Shaping an antibody interface against a YdgH/BhsA/McbA-like domain

The site considered here, on a YdgH/BhsA/McbA-like domain-containing protein, poses a problem of mixed chemistry. Its strands and loops expose nonpolar side chains beside charged groups and backbone amides, so a binder must cover the former without depriving the latter of polar partners. All structures and binding effects described here come from computation, and none has been measured.

The target sequence is: MAMRRFTPLLLALLLGGCSVLQGTPEAPPPKTDRPQEIQKNQTEGLQKIGTVSTMIYGSPMDVEADIKAKVTAAKADYYVIVMIDDTMVPGQWYSQAIMYRKP

The starting antibody Fv is: VH: QVQLVESGGGVVRPGRSLRLSCAASGFGARLKLANWVRQAPGKGLEWVAYINSGRGEIYYRDSVKGRFTISRDDSKNTLYLQMNSLRTEDTAVYYCAREDPIFTPSGGIVIGMLVWGLGTTVTVSS VL: DIVMTQSPLSLSVTPGEPASISCRSSQSLVFDDGSSDLDWYLQKPGHSPQLLIYLASNRASGVPDRFSGSGSGTEYTLKISRVEAEDVGVYYCMQDYSWHYTFGQGTKLEIK

A model of the two together, with the target as the first chain:
């Protein structure tokens, strides 16, 4: 089941949990029918299946949407966005994600 | 071209603290994915810490977790490594390294540590 | 952590002769698409490391074509077809397959 609502848990993480949570291994969330964005510390035990990248004119939201479309088309279980950047080519946004499969 | 310059190294006794800085300058000078990598005298390279600006993820090698803190100040394009409770085993040259996109021959893009600083030396001794 | 093991740890080569350096990982570094998260770095005496090879076999910009990388799975090789004096230094393999990067021990290349 895909949850379309964000929970208060995200707000608690913003208050001081970022460095502690990012510093320890965690299990990824249970699989769903859709790829889920995770962090690098949640990738232990997962199989890397490939990477996707994009460089387009527009906004950071546009590259995130394009990355999401590409990981969905590849039927990845999870993905990690490792960069969102606009300094390579003036006027273009670049992003890259690593895709994972739960073995 | 982006240039990275480390500073803040020195000679200290065990148990003391040091703060290392890595200043980025030049065209496109932004701390994206940045690492600290160290090299003990006569030894090989050892990854220490990672930070990115995409989702704000921070990771440490286990031997420094709880003692070292990586951080950044984007207004100064500067990466920091706060090193507390220093041990003799922390003696090394400390490099900062930025991961940059690399265009592959097949038309894809990967990320690698293309830009390295000159290093700053930390010596922890009695 | 993924353990990276290099051999040999030291190599002395006559100028103009080939050199070969091996790197073994404690687990596979291969994506399902066949690419490998294995990079090679050179640290020349008195200098910072520099990227030579990425994804096991691709030369970084400006790296001479006498350098080549190969391998897959858990075994990788860096070859220099004709060693030159400027190739002196320490060569490291590195994996970024996992979320903790690790380097091999390094291979020191010297000229006879």
């Amino acid at each position: 089941m895909a949850m379309r609502r964000f929970t208060p848990l995200l707000l608690a993480l913003l208050l001081g949990g970022c460095s502690v949570l990012q510093g320890t291994p965690e299990a990824p969330p249970p699989k769903t029918d859709r790829p889920q964005e995770i962090q690098k510390n949640q990738t232990e035990g997962l199989q890397k299946i490939g990477t996707v990248s994009t460089m387009i004119y527009g906004s950071p939201m546009d590259v995130e949407a394009d990355i999401k479309a590409k990981v969905t088309a590849a039927k990845a279980d999870y993905y990690v966005i490792v960069m969102i950047d606009d300094t390579m080519v003036p006027g273009q946004w670049y992003s890259q994600a690593i895709m994972y499969r739960k073995p | 071209q982006v240039q990275l310059v480390e500073s803040g190294g020195g000679v200290v006794r065990p148990g003391r603290s040091l703060r290392l800085s890595c200043a980025a300058s030049g065209f496109g000078a932004r701390l994206k994915l940045a690492n600290w990598v160290r090299q003990a005298p006569g030894k090989g390279l050892e990854w220490v810490a990672y930070i990115n600006s995409g989702r704000g993820e921070i990771y440490y090698r286990d031997s420094v977790k709880g003692r070292f803190t990586i951080s950044r100040d984007d207004s100064k394009n500067t990466l920091y490594l706060q090193m507390n409770s220093l041990r003799t085993e922390d003696t090394a040259v400390y490099y900062c390294a930025r991961e940059d996109p690399i265009f592959t021959p097949s038309g894809g893009i990967v990320i690698g540590m293309l830009v390295w600083g000159l290093g700053t030396t930390v010596t922890v001794s009695s | 952590d993924i353990v990276m093991t290099q051999s040999p740890l030291s190599l002395s080569v006559t100028p103009g002769e080939p050199a070969s350096i091996s790197c073994r990982s404690s687990q596979s570094l291969v994506f399902d698409d066949g690419s490998s998260d294995l990079d090679w770095y050179l640290q020349k005496p008195g200098h910072s490391p520099q990227l030579l090879i990425y994804l096991a076999s691709n030369r970084a910009s400006g790296v001479p074509d006498r350098f080549s990388g190969s391998g897959s799975g858990t075994e990788y090789t860096l070859k220099i077809s004709r060693v030159e004096a400027e190739d002196v230094g320490v060569y490291y393999c590195m994996q970024d397959y996992s979320w903790h990067y690790t380097f091999g021990q390094g291979t020191k290349l010297e000229i006879k």

Binder residues are marked HC (heavy chain) or LC (light chain), and unmarked residues belong to the target. Numbering is sequential along each chain. Each trial modifies the reference, the best design so far, and is judged against it.

The first trial, LC D32I, leaves predicted affinity essentially unchanged, and the starting design remains the reference. In CDR-L1, the aspartate forms a salt bridge with Arg101, lies against Ile49 and pairs its backbone with that of Lys48. Isoleucine keeps the latter two contacts and reaches Gln47, while the salt bridge and a hydrogen bond from LC Val30 to Gln47 disappear. The charge appears dispensable, or else the new packing compensates.

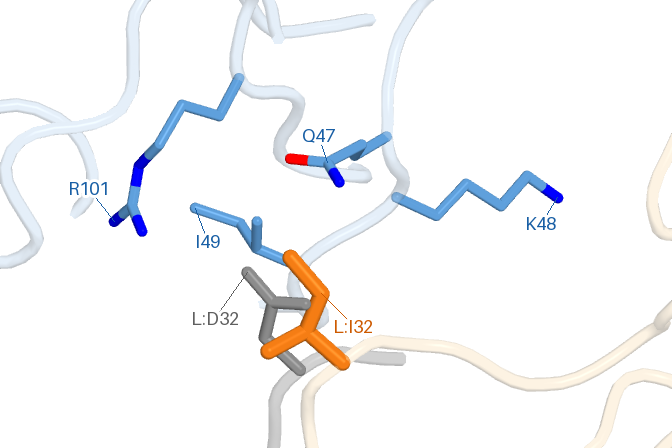
LC D32I is shown with Gln47, Lys48, Ile49 and Arg101, with the old side chain gray, the new one orange and target residues blue. The close-ups each come from a single predicted structure, whose polar contacts are dashed; a bond that most other predictions lack is treated as absent in the text.

HC N52F with HC F103Y is predicted to bind more weakly and is set aside. In CDR-H2, phenylalanine rests against Lys40 and Val82, where asparagine only grazes Val82. In CDR-H3, tyrosine preserves the contact with Met88. HC Ser53 gains a hydrogen bond to Ile84, but HC Leu33, HC Tyr50 and HC Ile111 lose packing against Met83, Lys40 and Gln96, respectively. These losses may outweigh the gains, though neither change can be blamed alone.

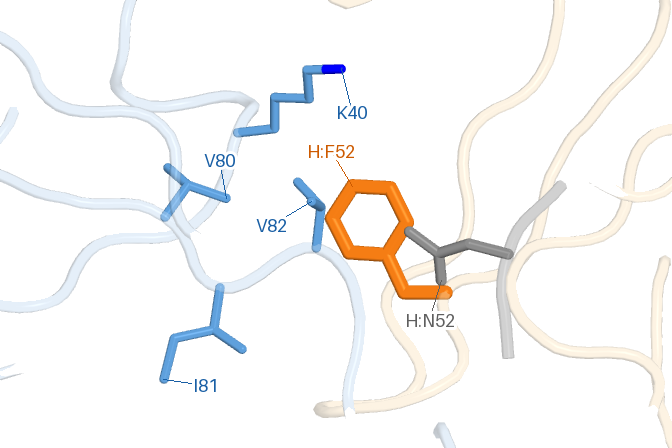
HC N52F appears beside Lys40, Val80, Ile81 and Val82.

With HC F103V and LC D96W, predicted affinity decreases sharply. In the reference, HC Phe103 covers Met88, and the backbone of LC Asp96, in CDR-L3, hydrogen-bonds to Lys48. The variant cannot be placed reliably on the target. Valine may be too short to reach the methionine, or tryptophan may distort its loop, but both explanations are conjecture.

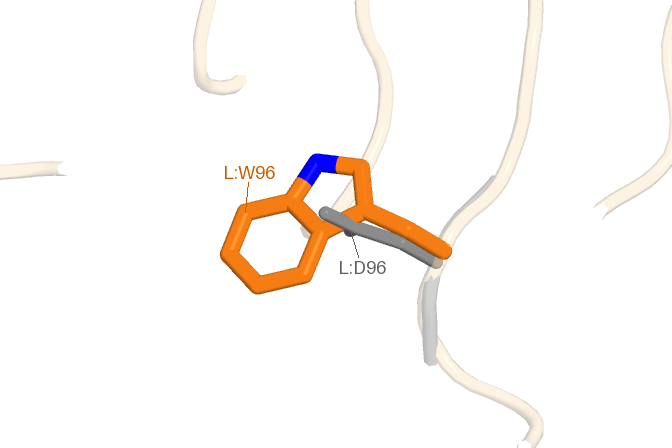
LC D96W is shown with no target residue close enough to draw.

Combining HC K32S with LC D32N increases predicted affinity, and both changes enter the reference. The serine, in CDR-H1, gives up lysine's contact with Met83, while nearby HC Arg30 trades packing on Thr87 for a salt bridge with Asp85. The asparagine loses the Arg101 salt bridge but retains the backbone pairing with Lys48 and hydrogen-bonds to Gln47. Either new polar contact could contribute, and the trial does not separate them.

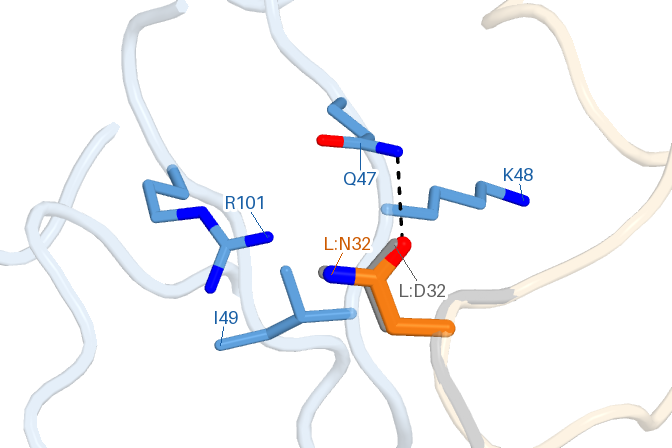
LC D32N is drawn among Gln47, Lys48, Ile49 and Arg101.

The LC H100P variant is predicted to bind far more weakly. This CDR-L3 histidine has no persistent contact with the target, and the variant's binding geometry is uncertain, so contacts do not explain the result. Proline restricts the backbone and removes its amide hydrogen, which could unsettle neighbouring LC Trp99 and LC Tyr97.

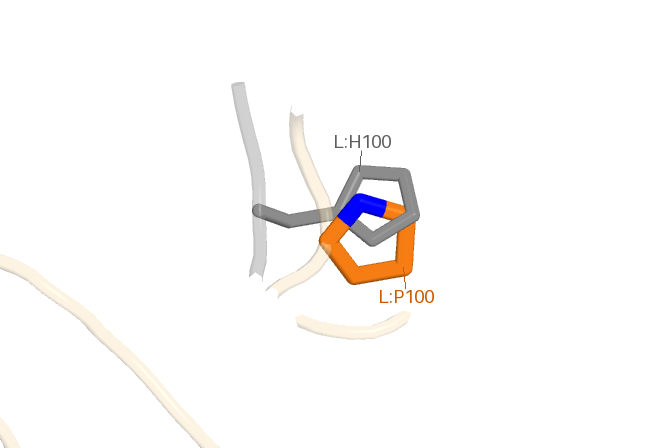
LC H100P is overlaid on the reference pose, with no target residue near enough to draw.

HC R55N causes a large decrease in predicted affinity. The CDR-H2 arginine forms salt bridges with Glu37 and Glu64 and lies against Ile81. No dependable arrangement emerges for the variant, but a short, neutral asparagine is presumably unable to span and balance these acidic groups.

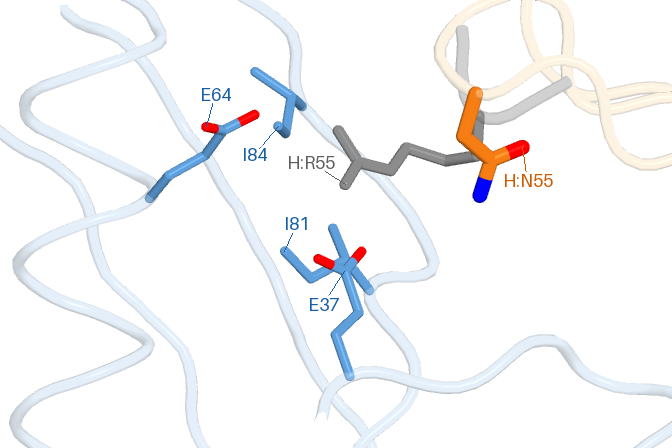
HC R55N is shown near Glu37, Glu64, Ile81 and Ile84.

Predicted affinity decreases with HC I58K. Both side chains at this CDR-H2 position only brush Gln22 and Gly23, offering no local explanation. Elsewhere, HC Arg30 regains Thr87, while LC Trp99 loses its hydrogen bond and packing with Glu44, suggesting an indirect cost.

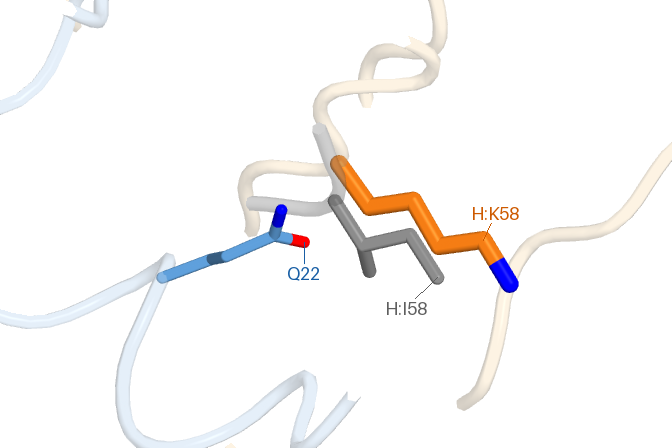
HC I58K appears next to Gln22.

HC E57S is predicted to bind more weakly than the reference. The CDR-H2 glutamate lies along Gln39 and hydrogen-bonds to the Lys40 backbone. Serine replaces these contacts with a hydrogen bond to Gln39, and LC Trp99 loses packing against Glu44. The shorter side chain probably lacks the reach to engage the target backbone.

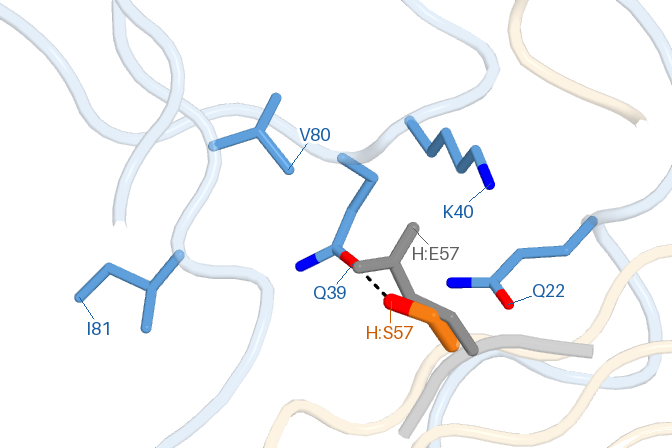
HC E57S is drawn with Gln22, Gln39, Lys40, Val80 and Ile81.

After HC E99D, predicted affinity is about the same, so the reference stands. Either acid at the base of CDR-H3 makes only marginal contact with Met83. HC Arg30 picks up Thr87 and the HC Arg55 backbone bonds to Gln39, illustrating that added contacts need not bring a net gain.

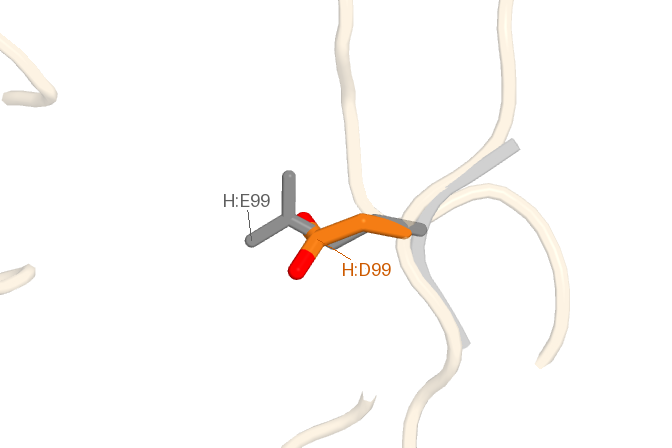
HC E99D is shown with no target residue within drawing distance.

HC G54Y is predicted to bind more tightly and becomes the reference. Glycine at this CDR-H2 position makes no lasting contact, whereas tyrosine lies across Met83, Ile84 and Asp85 and hydrogen-bonds to the aspartate. HC Arg30 also recovers Thr87. A ring tipped with a hydroxyl plausibly suits a strand that passes from nonpolar to acidic residues.

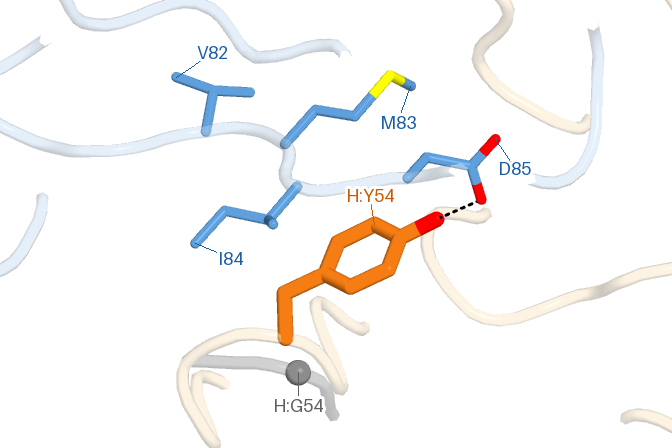
HC G54Y appears alongside Val82, Met83, Ile84 and Asp85.

When HC G108D and HC G112K are introduced together, predicted affinity increases, and both are carried forward. Neither CDR-H3 position adds a direct contact: the first still skims Ser53, and the second stays unengaged. Elsewhere, HC Ser32 hydrogen-bonds to Asp85, HC Ile111 meets Tyr94, and LC Asp33 pairs its backbone with that of Ile49. Meanwhile, HC Tyr54 loses its Met83 packing and Asp85 bond, and HC Arg30 leaves Thr87. Replacing flexible glycines may steady the loop and reseat the interface, although neither change is tested alone.

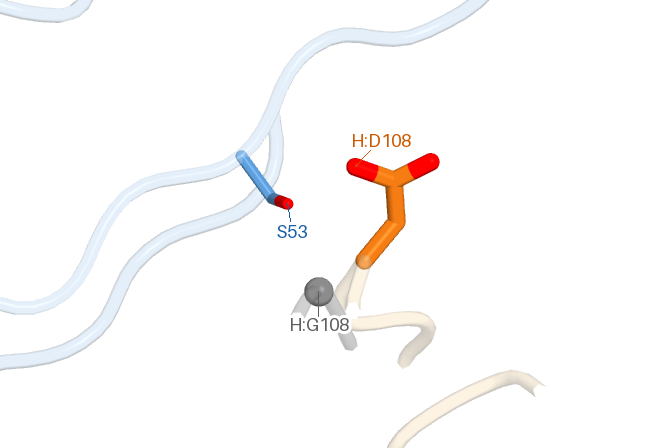
HC G108D is shown beside Ser53.

The pair HC Y54N and HC F103R is predicted to bind much more weakly. Asparagine exchanges tyrosine's packing on Ile84 for a hydrogen bond to its backbone, while arginine abandons Met55 and Met88. HC Ile109 shifts from Ser53 to Tyr94 and Gln96, and HC Ser32 loses Asp85. A charged group is probably a poor partner for the methionines, but the loss of either ring could matter.

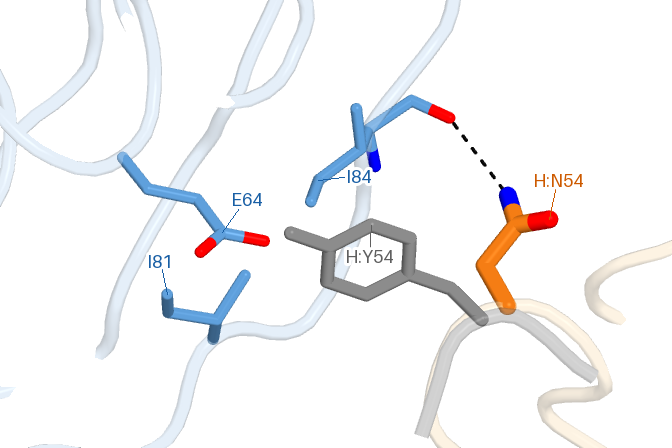
HC Y54N is drawn with Glu64, Ile81 and Ile84.

With HC I109Q and LC Y97L, predicted affinity decreases greatly. The CDR-H3 glutamine leaves isoleucine's partner, Ser53, and forms hydrogen bonds with Thr51, Tyr94 and Gln96. In CDR-L3, leucine loses both the packing and the backbone hydrogen bond that tyrosine makes with Lys48. Although HC Tyr54 regains Met83 and Asp85, CDR-H1 loses contacts with Met83, Asp85 and Asp86. The new bonds seem insufficient to offset this wider disruption, which cannot be assigned to one change.

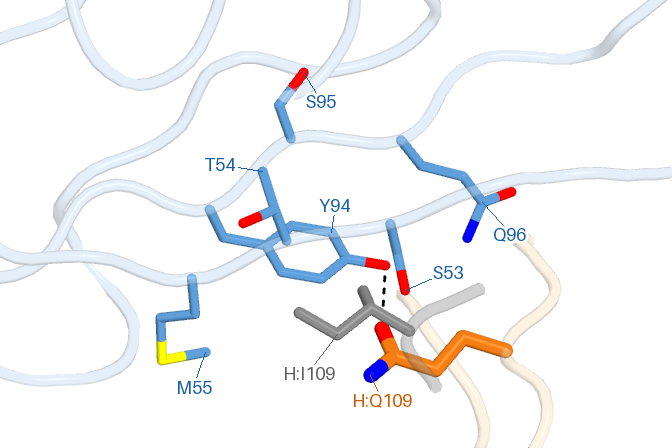
HC I109Q appears among Ser53, Thr54, Met55, Tyr94, Ser95 and Gln96.

HC N52Y increases predicted affinity and is retained. Asparagine hydrogen-bonds to the Val82 backbone, whereas tyrosine covers Val82 and Met83 and bonds to the Ile84 backbone. HC Tyr50 and HC Glu57 gain contacts with Lys40, and LC Phe31 reaches Ile98. The hydroxyl may give the ring an anchor that phenylalanine lacks, although the earlier phenylalanine trial also includes HC F103Y.

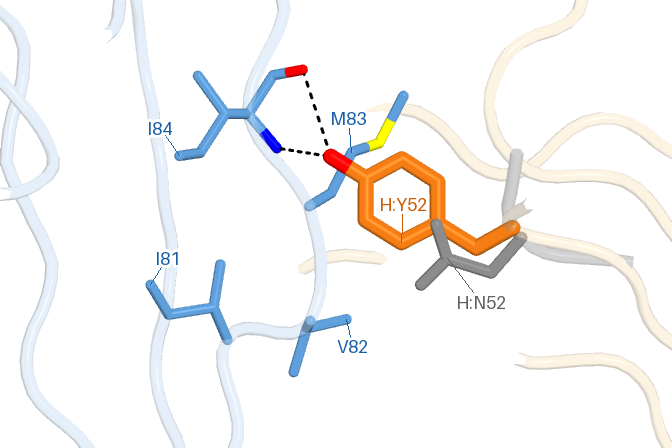
HC N52Y is shown with Ile81, Val82, Met83 and Ile84.

The best design carries HC K32S, N52Y, G54Y, G108D and G112K together with LC D32N, and is predicted to bind far more tightly than the starting Fv, with a confidently modelled interface.

Its sequence is: VH: QVQLVESGGGVVRPGRSLRLSCAASGFGARLSLANWVRQAPGKGLEWVAYIYSYRGEIYYRDSVKGRFTISRDDSKNTLYLQMNSLRTEDTAVYYCAREDPIFTPSGDIVIKMLVWGLGTTVTVSS VL: DIVMTQSPLSLSVTPGEPASISCRSSQSLVFNDGSSDLDWYLQKPGHSPQLLIYLASNRASGVPDRFSGSGSGTEYTLKISRVEAEDVGVYYCMQDYSWHYTFGQGTKLEIK

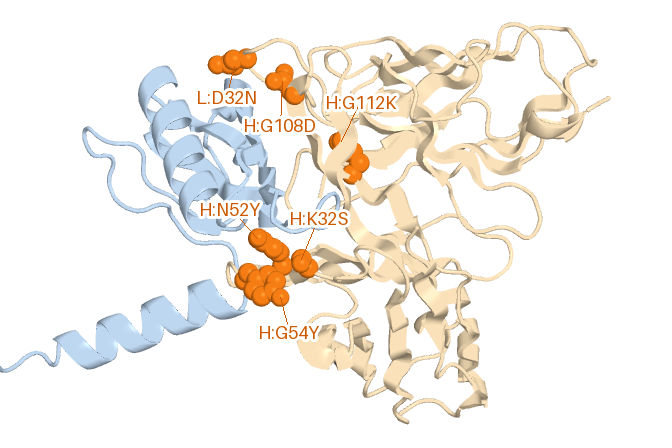
The final complex shows the target in pale blue, the binder in pale orange and the changed side chains as orange spheres.

The predictions favor a binder that combines nonpolar cover with well-placed polar partners. Val82 and Met83 suit HC Leu33, HC Ile111 and the hydrogen-bonding ring of HC Tyr52, while Met55 and Met88 suit HC Phe103. The acidic pairs favor long, positive side chains: HC Arg55 for Glu37 and Glu64, and HC Arg30 for Asp85 and Asp86. HC Glu57, HC Tyr59 and LC Trp99 surround Lys40, while aromatic LC Phe31 and LC Tyr97, polar LC Asn32 and acidic LC Asp37 hold the Lys48 strand. HC Tyr54 is favored over glycine, although its contacts do not persist in the final model.

The predictions disfavor shortening HC Arg55 or HC Glu57, proline in place of LC His100, and lysine in place of HC Ile58. Replacing HC Phe103 or LC Tyr97 also looks risky, though that evidence comes only from paired changes.